How does a small protein grip a surface where oily rings and charged groups sit side by side? Covering the rings can pay, but burying a charge without a partner carries a cost. That is the problem facing a 77-residue minibinder against L-2-amino-thiazoline-4-carboxylic acid hydrolase from a Candidatus Lokiarchaeota archaeon.

Target sequence: MSDIERFFKIKNKNTEELKEILIKNWMSHDGFWFFHCLQLCGIEKTNIINRAAVRSMSLLEIERLKKMFEIEIISTFDDLKNVIHLIFQVVKANFMDFEYFFPKDNVIIFRMNNCFAHDGVKRIGALEEYKCGIFLRIDCWLEGLDLEYETNPEDFGCLLRDYGKCERKYLFKFK

Starting binder: MDRLEARLLRVYEEEVAEHREEADYPDEVIEIARKLVLFLYVMFSYENGGGDFDEDEEDYAERAVRLSLRSFFRERR

Folding the sequences together gives this model.
């Protein structure tokens, strides 16, 4: 046993455990970046900064995932369902209470059962004007996949605040 | 009030009292520090899936909050 292992009792972590901590660290950075921007700049500028950062990251994210999984043209809903499974296999950690399902052909419903962003901004008194970045990330993925769709609801700031539940329906159009 | 939240707010009160003995901090800074603790609490709760915290998890959260507050106040001295 090495001196480092003996001193700290370091144990190997599997891939899922490493993924969990990396995603928690990213969520922490994202949340505290938002928090401190809010204190210094106010909610209007912070929403703009946050959504710009989410868009930039999410467009890069989908290109990386397309390369990783060799995703090509998505021409059927069955192809899209498989791609959604692959994306969430990467981006969803075990602590995230997020669902997606396919109630009928060409329709995907995304549902967030617990939302750190909503609860965090509510607790510090900023919920009223908060604007969601989570569904912007999803929309950016679909944009990067060259998909056409309609959404319900179309307009919202925070789905939980505005409608009482964080749920959004996507109706896809294929040629 | 949740037990962990109450525990973390007591840490907040201790740190505020200690740091105000060493320097003047505007009320605005003190209020931001309180919001920081509440934001940390929500983050810990979310990461734990809304479940109960055991004693080790509470000790970890308390230490994280204390270190965060000390860093926060040091930067604003």
């Amino acid at each position: 046993m090495s001196d480092i292992e003996r001193f700290f009792k370091i144990k190997n972590k599997n891939t899922e455990e490493l993924k969990e901590i990396l995603i928690k660290n990213w969520m922490s950075h994202d949340g505290f970046w938002f928090f401190h921007c809010l204190q210094l700049c106010g909610i209007e500028k912070t929403n703009i900064i946050n959504r710009a950062a989410v868009r930039s990251m999410s467009l890069l994210e989908i290109e990386r995932l397309k390369k990783m999984f060799e995703i090509e043209i998505i021409s059927t809903f069955d192809d899209l369902k498989n791609v959604i499974h692959l994306i969430f296999q990467v981006v969803k950690a075990n602590f995230m209470d997020f669902e997606y399902f396919f109630p009928k052909d060409n329709v995907i419903i995304f549902r967030m059962n617990n939302c750190f962003a909503h609860d965090g901004v509510k607790r510090i008194g900023a919920l009223e004007e908060y604007k969601c970045g989570i569904f912007l990330r999803i929309d950016c993925w679909l944009e990067g996949l060259d998909l056409e769709y309609e959404t319900n609801p179309e307009d919202f700031g925070c789905l939980l605040r505005d409608y009482g539940k964080c749920e959004r329906k996507y109706l896809f159009k294929f040629k | 009030m949740d037990r962990l939240e109450a525990r973390l707010l007591r840490v907040y009160e201790e740190e505020v009292a200690e740091h105000r003995e060493e320097a003047d901090y505007p009320d605005e800074v003190i209020e931001i520090a309180r919001k920081l603790v509440l934001f940390l609490y929500v983050m810990f709760s979310y990461e734990n899936g809304g479940g109960d915290f055991d004693e080790d998890e509470e000790d970890y959260a308390e230490r994280a909050v204390r270190l965060s507050l000390r860093s926060f106040f040091r930067e604003r001295r």

All structures and binding effects here come from computer prediction, not laboratory measurement. Each candidate makes substitutions in the best design so far, initially the starting binder, and is compared with it.

## E5V and F39Y

How would E5V with F39Y change the binder's engagement with the target?

Prediction: Engagement stays about the same. Valine in the binder's first helix gives up a salt bridge to target R123. In the second helix, tyrosine keeps phenylalanine's place among target G31, F32, F35, F116, G120 and I124, adding a hydrogen bond to G31's backbone. The effects may be small or may cancel. Neither substitution is kept.

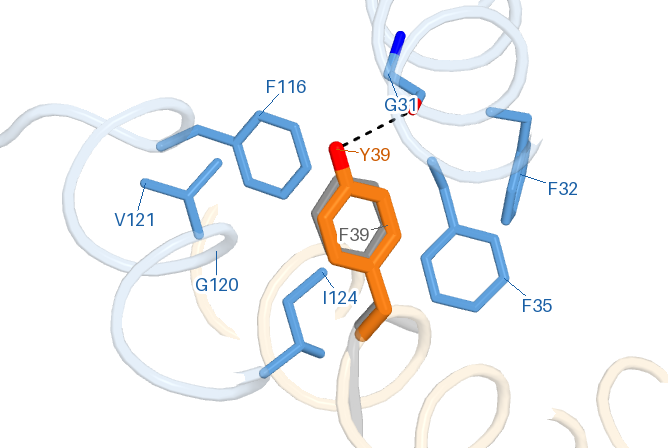
F39Y near target G31, F32, F35 and F116, with the old side chain gray, the new one orange and target residues blue. Here and below, any dashes link polar atoms that lie close in one sampled model; some don't hold up in repeat predictions, and the text doesn't count them.

## L38A and Y46L

With L38A and Y46L, is binding tightened or loosened?

Prediction: Loosened, by the look of it. Both sit in the second helix. Alanine scarcely reaches target R123, where leucine rested. Y46 lay against target M27, F95, N114, C115 and F116, while its replacement keeps only F95. Either loss could contribute, and the pair is dropped.

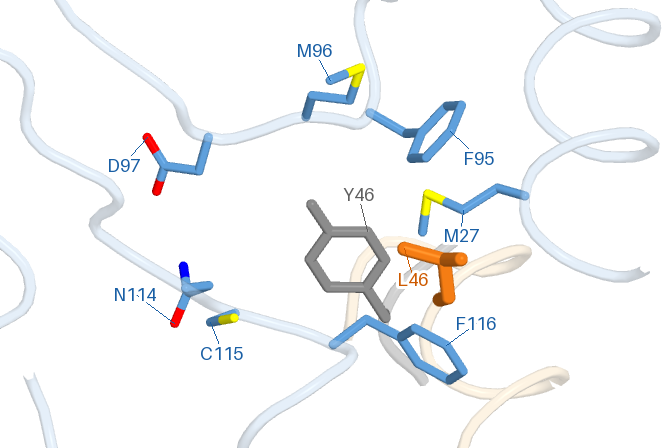
Y46L beside target M27, F95 and F116.

## F39L and Y46I

Do F39L and Y46I reduce the binder's hold?

Prediction: Yes, greatly. L39 retains only target F32 and F35. I46 reaches target K24 but loses N114 and C115, and the binder shifts position. Removing both rings may leave the helix poorly seated. Neither change stays.

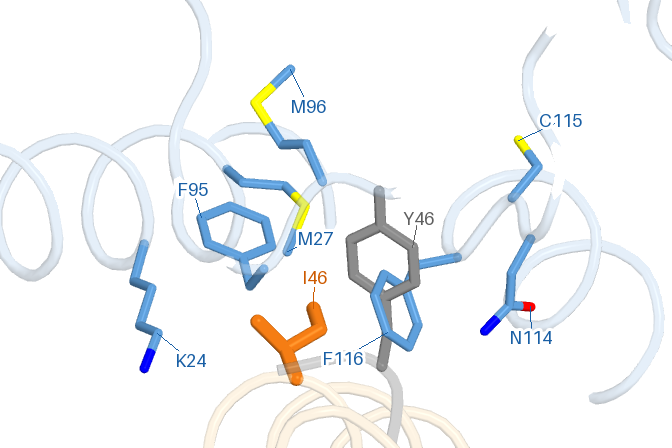
Y46I near target K24, M27, F95 and F116.

## E5D and Y46S

How would you characterise the effect of E5D with Y46S?

Prediction: Roughly neutral. The shorter acid preserves the salt bridge to target R123, while serine touches only target F116. Shedding so much contact apparently costs little, so the missing Y46 ring may not explain the earlier setbacks. The pair is not adopted.

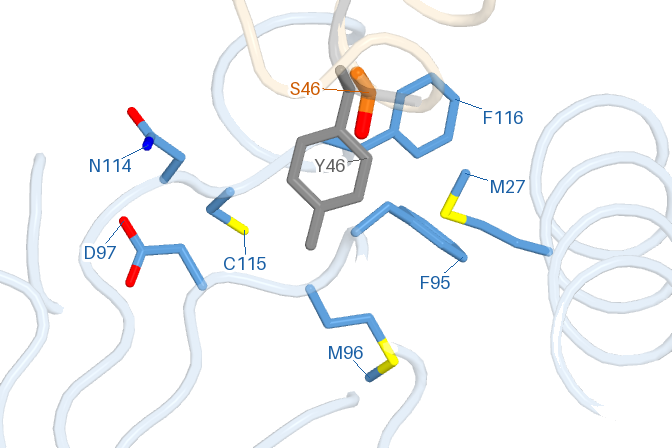
Y46S with target M27, F95 and F116.

## Y46F

Good or bad for binding: Y46F?

Prediction: Neither, really. Phenylalanine meets the same target residues as tyrosine, suggesting the hydroxyl adds little. Y46 stays.

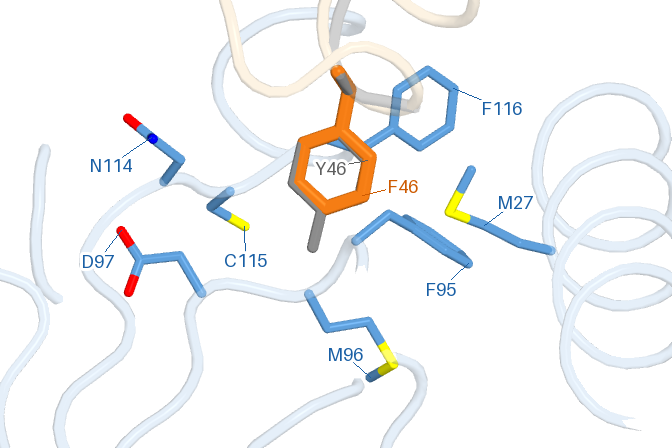
Y46F among target M27, F95, N114 and F116.

## E47Q

How would E47Q change engagement?

Prediction: It strengthens engagement. Late in the second helix, glutamate rested against target K24 and M27 without a salt bridge. Glutamine keeps those contacts, adds target F95, and hydrogen-bonds to target S28 and K24's backbone. A neutral amide can both donate and accept hydrogen bonds, and is probably cheaper to bury here. This becomes the best design so far.

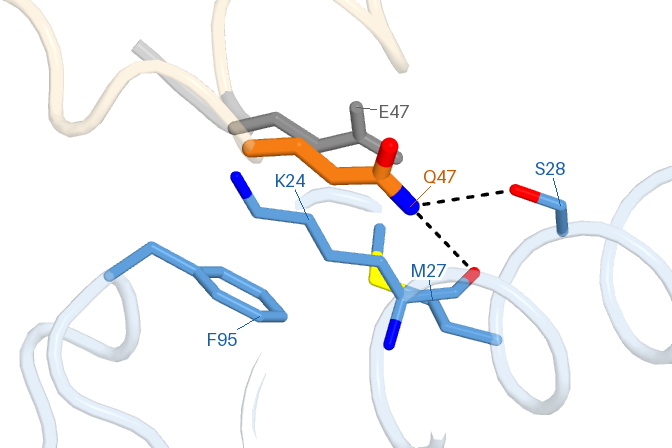
E47Q beside target K24, M27, S28 and F95.

## A23G

With A23G, is binding tightened or loosened?

Prediction: Seemingly neither. This binder loop position makes no lasting target contact as alanine or glycine. A23 remains.

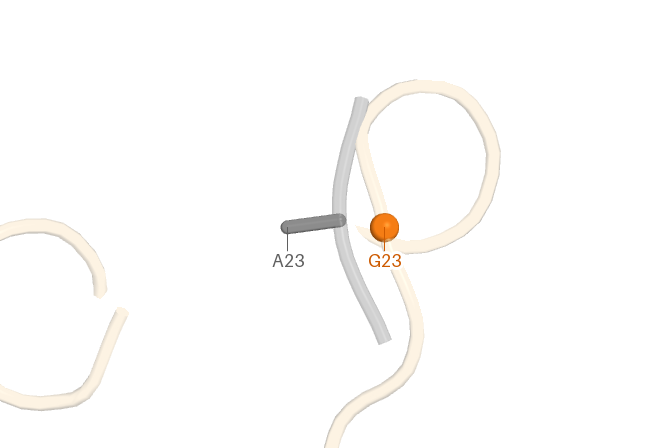
A23G, with no target residue near enough to draw.

## E5R

Does E5R reduce the binder's hold?

Prediction: Yes, the hold is reduced. The salt bridge to target R123 gives way to positive charges close together, which likely repel. E5 stays.

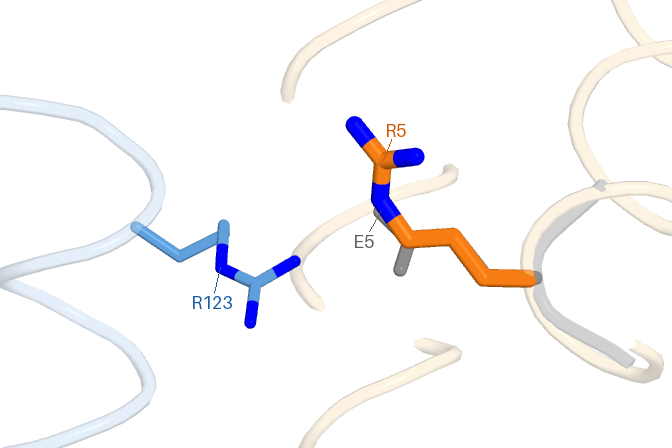
E5R next to target R123.

## I32N and F39Q

What is the effect of I32N with F39Q?

Prediction: Unfavourable, as binding suffers. In the second helix, asparagine gains a hydrogen bond to target Q39 but loses isoleucine's contact with target F35. The binder's new glutamine loses target G31 and F116. Polar amides probably cover this oily patch poorly, though the blame cannot be divided. Both are discarded.

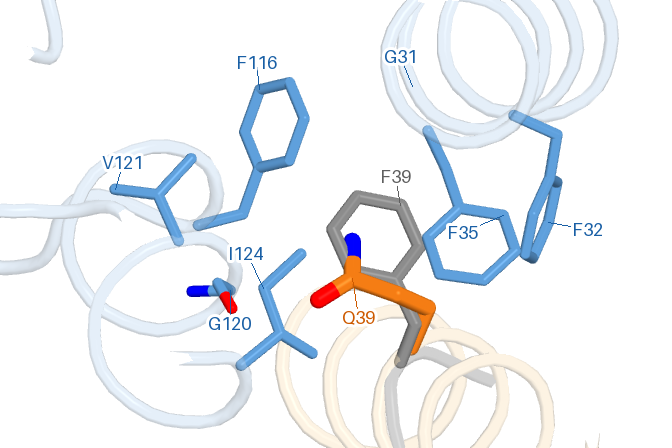
F39Q among target F32, F35, G120 and I124.

## F39L and G49Y

Good or bad for binding: F39L with G49Y?

Prediction: Bad. In a binder loop, glycine only grazed target F95, whereas tyrosine hydrogen-bonds to target D97 and N114. Meanwhile L39 loses target G31, G120 and I124. An underfilled pocket may outweigh the new bonds, or the loop may need glycine's flexibility. Neither is kept.

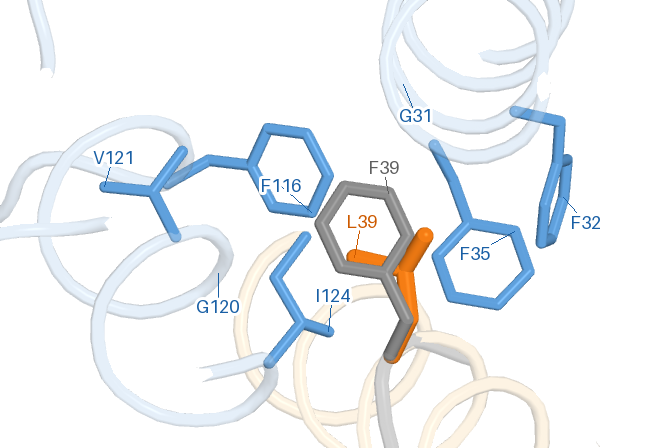
F39L among target F32, F35 and F116.

## F39Y and M43Q

How would F39Y with M43Q change engagement?

Prediction: It weakens engagement. Y39 again bonds to target G31's backbone. A helical turn along, Q43 hydrogen-bonds to target S28 but loses methionine's contact with target G31, and neither new residue touches target F116. Since F39Y was tolerated earlier, losing the oily methionine is the likelier cause. The pair is dropped.

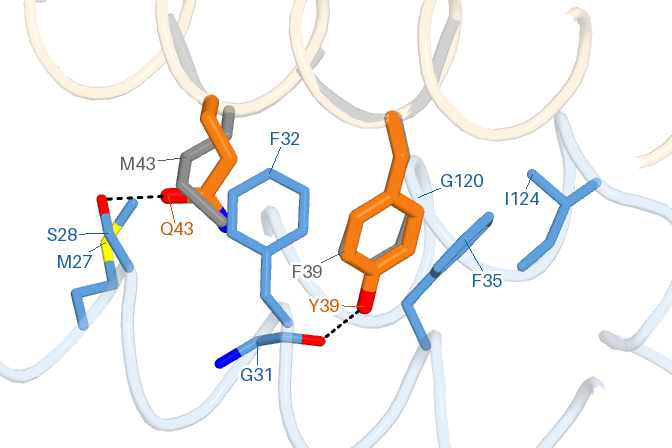
F39Y and M43Q near target S28, G31, F32 and F35.

## E5Y and Q47D

With E5Y and Q47D, is binding tightened or loosened?

Prediction: Greatly loosened, by the look of it. Y5 forfeits the salt bridge to target R123. D47 keeps only a backbone hydrogen bond with target K24, and binder Y46 trades target M27 and F95 for bonds to C115 and D119. A short, charged side chain at 47 is the stronger suspect, since the E5V candidate tolerated losing the bridge. Neither change stays.

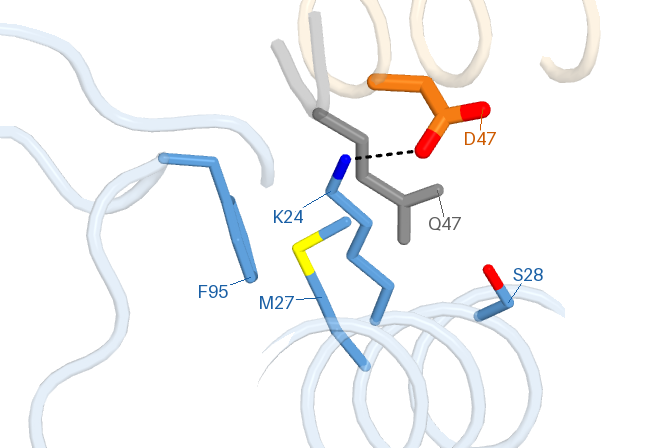
Q47D beside target K24, M27, S28 and F95.

## E28R and L40M

Do E28R and L40M reduce the binder's hold?

Prediction: No, the hold becomes firmer. Both lie in the second helix. Binder position 28 has no persistent target contact either way, and methionine meets target F32 just as leucine did. The contacts do not explain the gain or show which substitution supplies it. Both join Q47 in the best design so far.

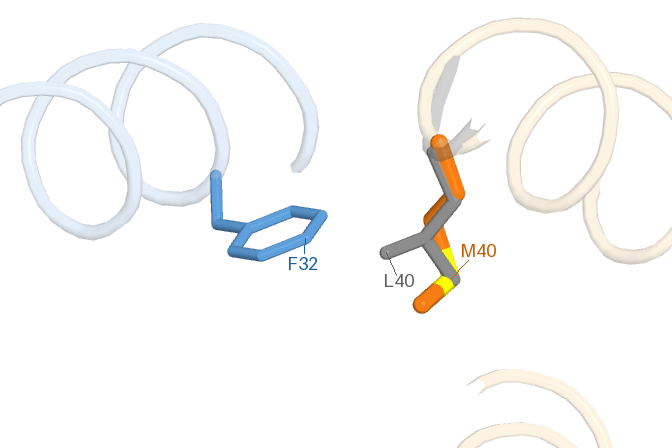
L40M against target F32.

## L38D

How would you characterise the effect of L38D?

Prediction: Essentially neutral. Aspartate still rests against target R123 and adds a salt bridge, perhaps offset by the cost of stripping water from the acid. L38 stays.

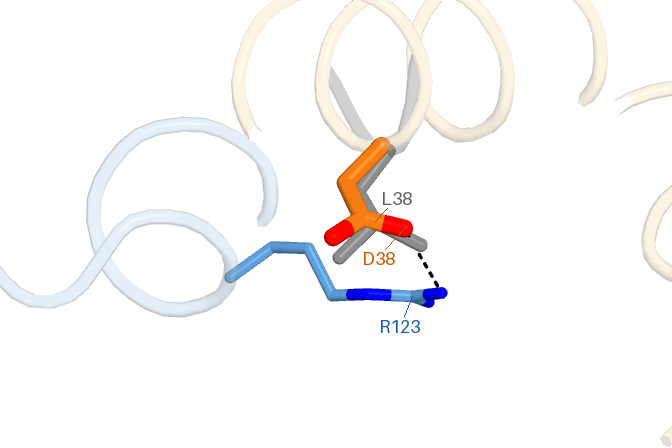
L38D next to target R123.

## F39Y

Good or bad for binding: F39Y alone?

Prediction: Neither good nor bad. The ring keeps its contacts and the hydrogen bond to target G31 returns, without evident benefit. F39 remains.

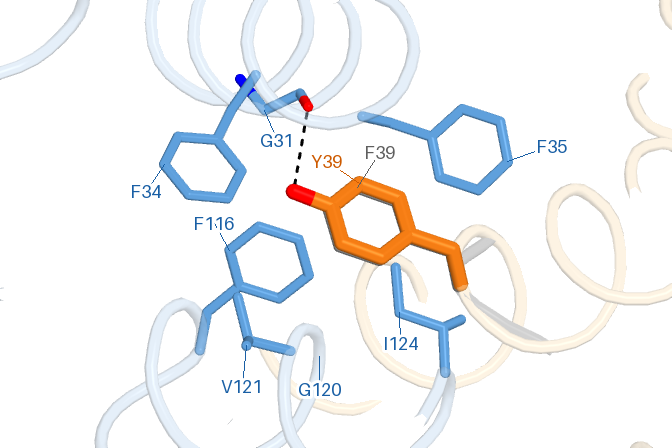
F39Y near target G31, F35, F116 and I124.

## M43H

How would M43H change engagement?

Prediction: It weakens engagement. Histidine keeps methionine's contacts with target S28, F32 and F116, adding target M27 and a hydrogen bond to S28, while binder L38 slips off target R123. A rigid, polar ring may fit less well than a flexible, oily chain. M43 stays.

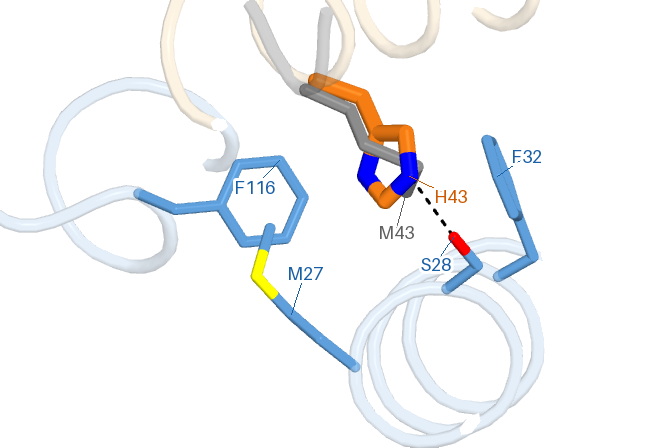
M43H among target M27, S28, F32 and F116.

## What this target wants

The best design overall carries E28R, L40M and E47Q. It is predicted to bind far better than the start, with a confidently modelled interface.

Final binder: MDRLEARLLRVYEEEVAEHREEADYPDRVIEIARKLVLFMYVMFSYQNGGGDFDEDEEDYAERAVRLSLRSFFRERR

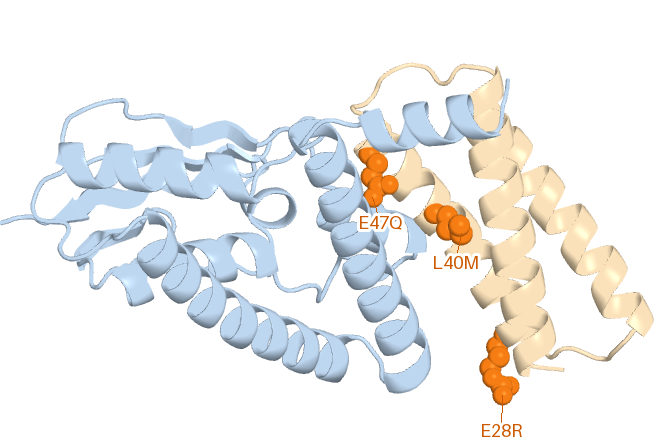
The final complex, with the target pale blue, the binder pale orange and side chains that differ from the start as orange spheres.

The predictions favor a second helix that lays hydrophobic side chains across target F32, F35 and F116. At its centre, they prefer an aromatic ring at binder position 39 and methionine at 43, flanked by I32, L36, M40 and V42. At binder position 47, they favor glutamine, neutral and long enough to hydrogen-bond with target K24 and S28. Position 46 is more forgiving, accepting phenylalanine and, alongside E5D, even serine. Near target R123, an acid suits binder position 5, and leucine or aspartate suits 38.

The predictions argue against a positive charge at binder position 5, an acid at 47 and polar replacements at 43. They also disfavor leucine or glutamine at 39, although those appear only in paired substitutions. Above all, they suggest that an extra hydrogen bond is no reason to give up a good hydrophobic fit.